# Fitting a minibinder to an oyster mushroom DUF5648 protein

How can a small helical protein grip a surface that mixes greasy and polar chemistry? The site on this DUF5648 domain-containing protein from Pleurotus ostreatus combines aromatic strand residues with a helix and loops bearing hydroxyls, amides and aliphatic groups. A partner must cover the nonpolar parts without stranding polar groups away from water.

Target sequence: MKFSLAVVASLFAAAQAASIPPVNETLTNTDPCPRPHTEVYFFRAFNPSRVDHFYTTSVQELTSATHVSGYASEGIQGFIFPSPEASTVPLYRLFHPARTDHFYTTNEAEAISATGLGWNRQGIAGYVLDRPICGSAPLFRLYNAGNVDHFYTTSAAERDNFLRSRLYVDEGIAAFIYV

Starting binder, 75 residues: MRIDFGEYIKRDLKEFFKDADKKYSLEEAKKLVDELVEVYLEVFKENGIELTEEDLKEIEEAVEEFLREYERKKR

Structure prediction before any mutation:
């Protein structure tokens, strides 16, 4: 039995009469936030010879990168969590040894796809938010296919400068972190 | 943004010794921890992080706690 256009239109009209929830409710963050004082520094370092941006919470990894592996420290990018906290998800780290690229994602399917292309898993870099809650700021992701380099920044100005180079393309927001 | 440096350092020490805690004697571990803490302080300074006397005390206490736990595991 097929319904006429008049019957279908009536069903749509009834659905349109349903009230929309107040916008104020969608502006209020009710998600639990990470405990205060559990975040740590998220450092950035850059190797100009290999064209690789490296991010870590580990002081030991940063020291090895800067004193042994030819990276220059680029300071503190922000703050992330070394262990799971309320509303956080893992930020996976992968590394392509032939191309010298560190890749960070919260997206499990993306991480799996990257392993098929030569990025090896290096575990969890830390825990981050996947939406703009708890006062967090976007961590933008950019990619340089020519040099094979993933670049992350919380600075919109820095993102825009890298986009103007025409070497990097915008890959959206990788995570939300504290700044 | 306030960092709990005691917990930060202790967590990093636990990770460093995770697969090697049976490899080092207590005396070897103490020496290695002293060297690691010097590295941590240098990296903080290089990144413009200034530690207060209270922060340094929290680090010292965390190191002592870590070493007590390390000694207990060696028994």
């Amino acid at each position: 039995m097929k319904f006429s256009l008049a019957v279908v239109a009536s069903l749509f009209a009834a659905a349109q009469a349903a009230s929309i929830p107040p916008v104020n409710e969608t502006l209020t963050n009710t998600d639990p936030c990470p405990r205060p004082h559990t975040e740590v520094y998220f450092f950035r370092a850059f190797n100009p010879s290999r064209v690789d941006h490296f991010y870590t919470t580990s002081v030991q990894e940063l020291t090895s990168a800067t004193h042994v592996s030819g990276y220059a420290s680029e300071g503190i990018q922000g703050f992330i969590f070394p262990s799971p906290e309320a509303s956080t998800v893992p930020l996976y780290r992968l590394f392509h040894p032939a191309r010298t690229d560190h890749f960070y994602t919260t997206n499990e399917a993306e991480a799996i796809s990257a392993t098929g292309l030569g990025w090896n898993r290096q575990g969890i870099a830390g825990y981050v938010l996947d939406r703009p809650i708890c006062g967090s700021a976007p961590l933008f992701r950019l990619y340089n296919a020519g040099n094979v380099d993933h670049f992350y920044t919380t600075s919109a100005a820095e993102r825009d400068n890298f986009l103007r180079s025409r070497l990097y393309v915008d890959e959206g927001i990788a995570a939300f972190i504290y700044v | 943004m306030r960092i709990d440096f005691g917990e930060y350092i202790k967590r990093d020490l636990k990770e460093f010794f995770k697969d090697a805690d049976k490899k080092y004697s207590l005396e070897e571990a103490k020496k290695l921890v002293d060297e690691l803490v010097e590295v941590y302080l240098e990296v903080f300074k290089e990144n413009g992080i200034e530690l207060t006397e209270e922060d340094l005390k929290e680090i010292e206490e965390a190191v002592e706690e870590f070493l007590r736990e390390y000694e207990r595991k060696k028994r």

Each mutant is compared with the parent sequence, meaning the best design so far. All structures and outcomes here are a computer model's predictions, not laboratory measurements.

## 1. Y8→D

Problem: What happens when a tyrosine in the binder's first helix becomes aspartate?

Solution: With Y8→D, computed binding goes down sharply. The tyrosine lies against target V40, Y41 and V59 and hydrogen-bonds to the backbone of T57. The mutant cannot be placed reliably, but a short, charged side chain is probably a poor cover for this nonpolar patch.

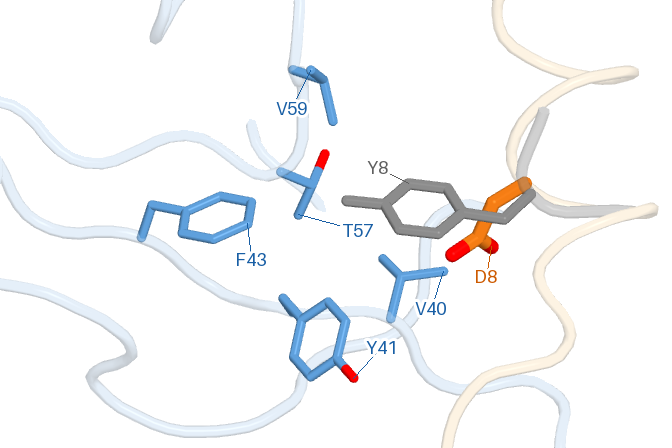
Y8→D laid onto the earlier pose near target V40, Y41, F43, T57 and V59, with the old side chain gray, the new one orange and target residues blue. These views use one predicted model apiece and draw its polar contacts as dashes; a bond that most other predictions lack is treated as absent in the text.

## 2. Y8→W

Problem: How does a larger aromatic ring fare at the same position?

Solution: Predicted affinity decreases with Y8→W. Tryptophan keeps the nonpolar contacts and reaches target F43, but the bond to T57 disappears, as does binder D12's contact with target Q60. Extra ring surface apparently cannot make up for tyrosine's hydroxyl and fit, so Y8 stays.

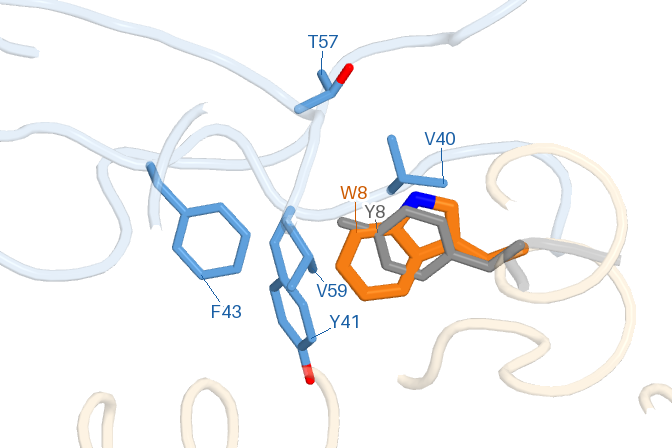
Y8→W beside target V40, Y41, F43, T57 and V59.

## 3. R11→Q

Problem: What if a first-helix arginine becomes neutral glutamine?

Solution: R11→Q is predicted to be tolerated. Arginine rests on P82 in a target loop, which glutamine only grazes. Neither the charge nor the closer contact seems to count for much, and the parent sequence stands.

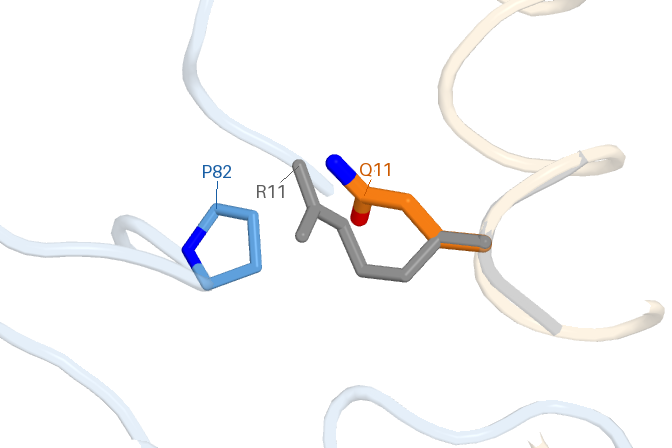
R11→Q near target P82, with the old binder laid onto the new pose.

## 4. N47→D

Problem: How does an acid compare with an amide in the second helix?

Solution: N47→D is predicted to be severely damaging. Asparagine sits against target F43 and hydrogen-bonds to S73, whereas the mutant has no dependable placement. Aspartate has nearly the same shape, so the likely trouble is losing a hydrogen-bond donor or putting charge beside an aromatic ring.

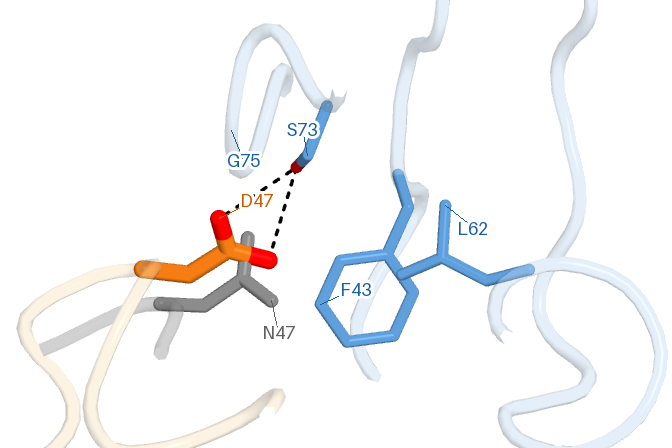
N47→D with target F43, L62, S73 and G75.

## 5. V39→I

Problem: What does an extra carbon do at position 39 of the second helix?

Solution: Computed binding holds steady with V39→I. Both branched side chains lean on T63 in the target helix, and the added carbon finds no new partner. The change is not kept.

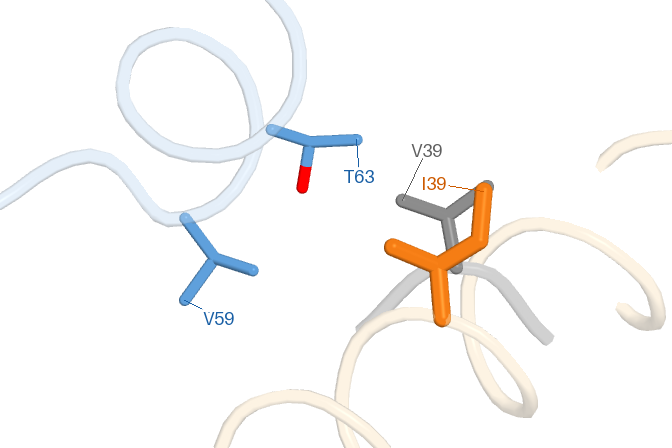
V39→I facing target V59 and T63.

## 6. V39→G

Problem: What if that side chain is removed altogether?

Solution: Predicted affinity increases with V39→G. Glycine hardly meets target T63, but binder V43 now reaches L62 and T63, and binder E46 hydrogen-bonds to target H67. Binder D12 loses its contact with target Q60.

Glycine usually destabilizes helices, yet here the space it leaves may let the second helix settle closer to the target. This mutant becomes the parent sequence.

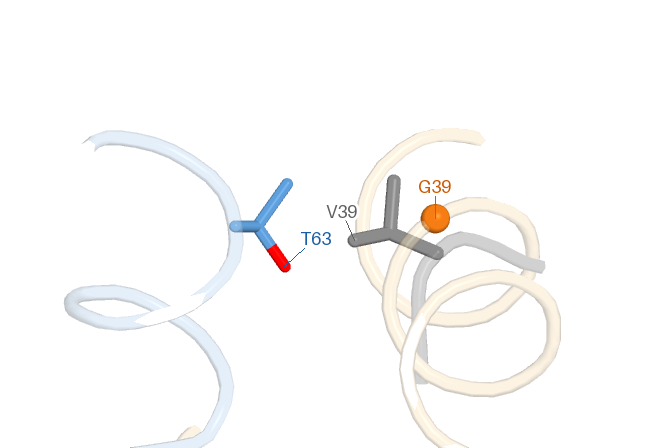
V39→G opposite target T63.

## 7. F16→K

Problem: How does lysine compare with a first-helix phenylalanine?

Solution: F16→K sends computed binding down. Both residues touch target Q60, so the contacts alone do not explain the drop. A flat ring may cover the glutamine better than a flexible, charged chain does, and F16 remains.

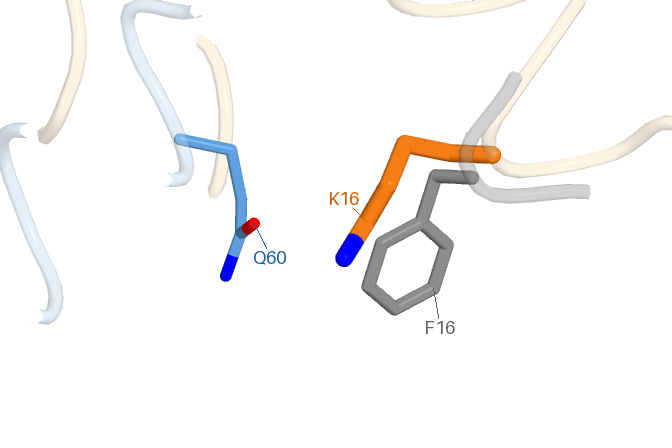
F16→K next to target Q60.

## 8. G39→Y

Problem: What follows when the new glycine becomes tyrosine?

Solution: Predicted affinity decreases steeply with G39→Y. The ring restores firm contact with target T63, but binder E46 loses its bond to target H67. Taken with valine and isoleucine, this suggests that bulk here holds the helices apart. Glycine stays.

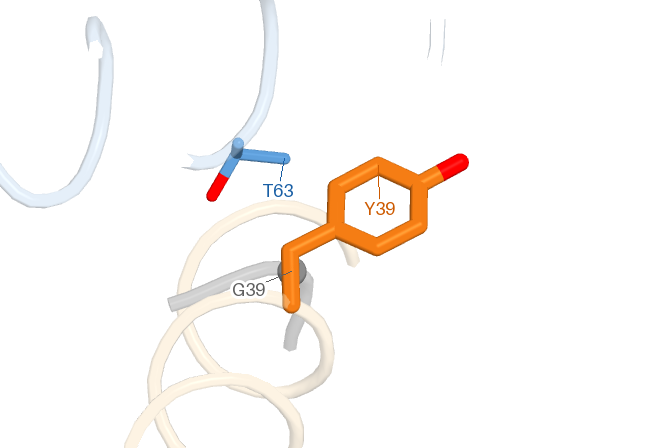
G39→Y opposite target T63.

## 9. Y40→H

Problem: What does a smaller ring do at binder position 40, in the second helix?

Solution: Y40→H leaves computed binding about level. Tyrosine lies against target V59 and Q60 and hydrogen-bonds to the latter, while histidine keeps only V59.

Elsewhere, binder I3, L36 and V43 gain contacts with target E39, Q60 and F43, respectively. Binder Y8 leaves target V59, and binder V43 leaves L62 and T63. These shifts may cancel out, and the parent sequence is retained.

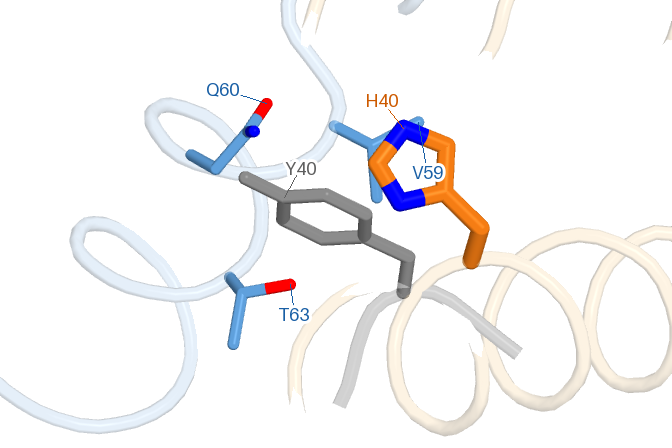
Y40→H near target V59, Q60 and T63.

## 10. D12→E

Problem: What happens when a first-helix acid grows by a methylene group?

Solution: D12→E is predicted to be advantageous. In the parent sequence, aspartate hydrogen-bonds to the backbone of target V59. Glutamate keeps that bond, adds bonds to S58 and the Q60 backbone, and nestles against S58 and V59, although binder Y8 loses touch with V59.

The first turn of a helix exposes backbone NH groups, and the longer side chain probably caps those of the target more fully. E12 is carried forward.

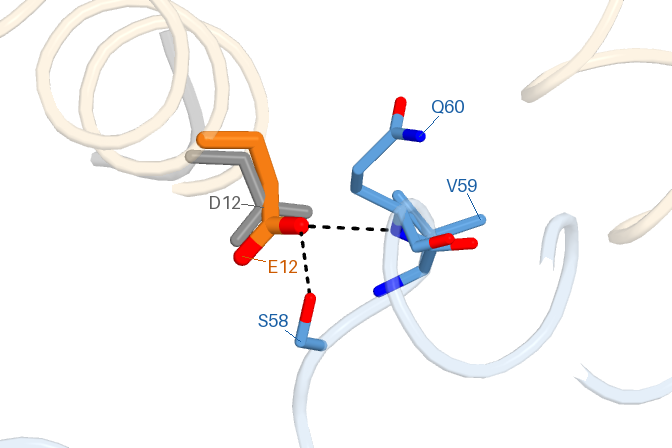
D12→E beside target S58, V59 and Q60.

## 11. F44→V

Problem: How does valine fare in place of a second-helix phenylalanine?

Solution: Computed binding goes down a long way with F44→V. Phenylalanine spans target Y41, F43 and V59, while valine merely brushes V59. Binder Y8 also loses target Y41. The smaller side chain likely leaves a hollow in the hydrophobic center of the interface, so F44 stays.

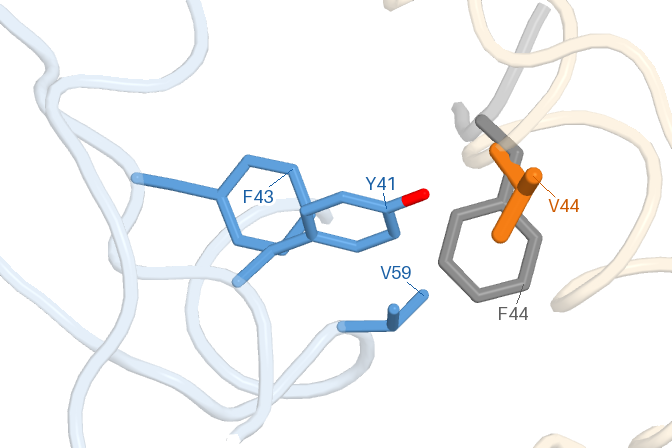
F44→V among target Y41, F43 and V59.

## 12. R11→Y

Problem: What does an aromatic residue do at position 11?

Solution: R11→Y is predicted to be strongly damaging. Tyrosine lies against target P82 as arginine does, and binder Y8 even regains target V59. These contacts do not account for the loss, and the change is dropped.

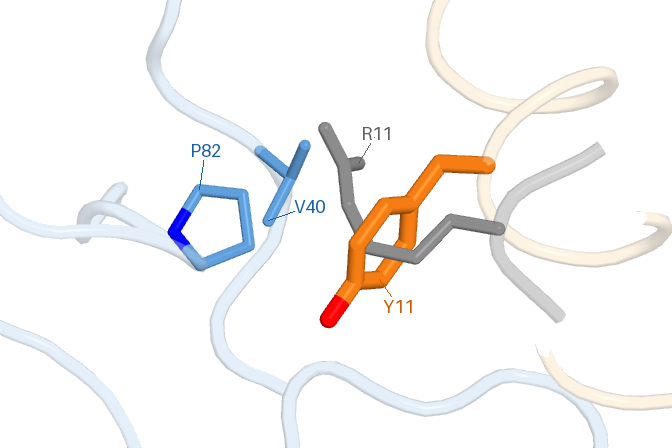
R11→Y near target V40 and P82.

## 13. M1→E

Problem: What if the binder's opening loop starts with glutamate?

Solution: With M1→E, predicted affinity decreases. Methionine lies across target E39, F79 and Y178, but glutamate only skims E39. Farther away, binder N47 loses its bond to target S73. An acid probably suits neither the aromatic rings nor the like-charged E39, and M1 is kept.

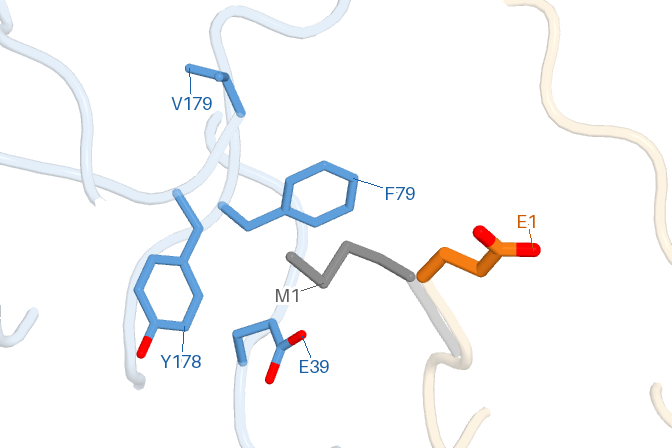
M1→E with target E39, F79, Y178 and V179.

## 14. R2→K

Problem: How does exchanging basic residues in that loop affect the design?

Solution: R2→K makes no real difference to computed binding. Arginine has only a glancing contact with target H37, while lysine rests against it and forms a backbone hydrogen bond. The starting design has such a bond with arginine too, so it does not require lysine. R2 stays.

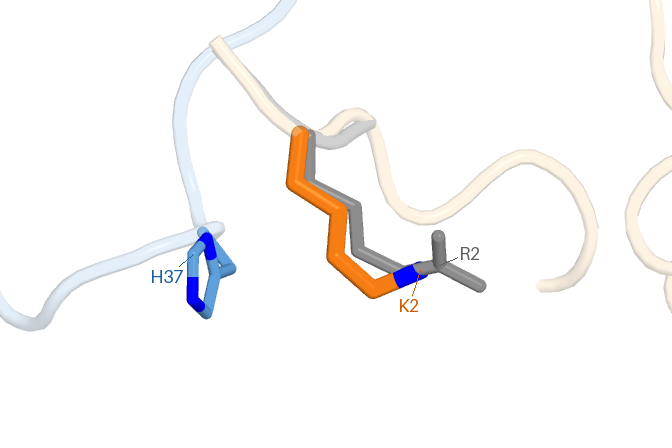
R2→K beside target H37.

## 15. Y40→W

Problem: What does a larger ring do at binder position 40?

Solution: Computed binding goes up with Y40→W. Tryptophan preserves the contacts with target V59 and Q60, including the hydrogen bond to Q60. Binder Y8 gives up target Y41 but regains V59 and bonds to its backbone.

The broad indole may seat the binder better around V59, although histidine's neutral result shows that ring size is no simple guide. W40 joins the parent sequence.

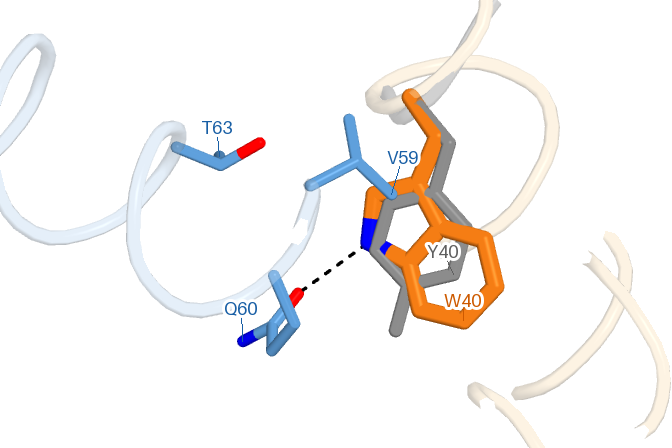
Y40→W near target V59, Q60 and T63.

## 16. R11→H

Problem: How does histidine fare at position 11?

Solution: R11→H is predicted to be tolerated. Histidine loses target P82 and finds no lasting partner, and binder N47 loses a bond to the backbone of target G75. As with glutamine, the proline contact appears dispensable. Without a gain, R11 remains.

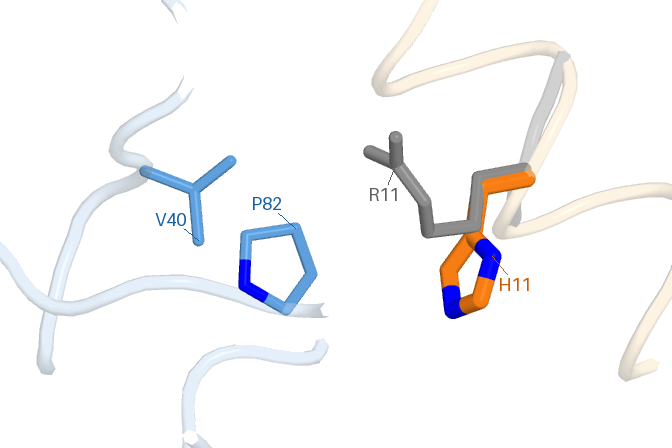
R11→H near target V40 and P82.

## The resulting design

The best design carries D12→E + V39→G + Y40→W. Its predicted affinity is far above that of the starting binder, and its interface is modelled with confidence.

Final sequence: MRIDFGEYIKRELKEFFKDADKKYSLEEAKKLVDELVEGWLEVFKENGIELTEEDLKEIEEAVEEFLREYERKKR

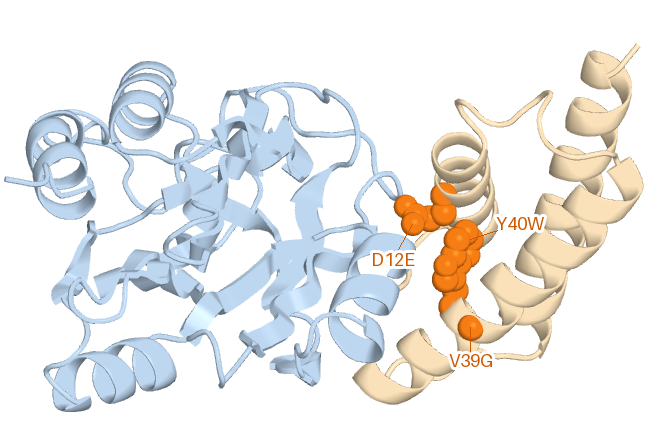
The whole final complex, with the target pale blue, the binder pale orange and side chains that differ from the start as orange spheres.

## What does this target want from a binder?

The predictions favor nonpolar cover over target V40, Y41, F43 and V59. Binder Y8 and F44 are central, with tyrosine also bonding to the target backbone. I3, F5, V43 and I49 add to this surface, though they are untested here. Methionine is preferred to glutamate at position 1, near target F79.

Along the target helix, the predictions favor glutamate at binder position 12 to cap the first turn, tryptophan at 40 against V59 and Q60, and phenylalanine at 16 beside Q60. Glycine at 39 appears to leave room opposite T63. At position 47, a neutral amide suits target F43 and S73.

The changes to avoid, by these predictions, are acids at binder positions 1, 8 and 47, tryptophan at 8, lysine at 16, bulk at 39 and a small side chain at 44. Position 2 accepts arginine or lysine, and position 11 accepts arginine, glutamine or histidine but fares poorly with tyrosine.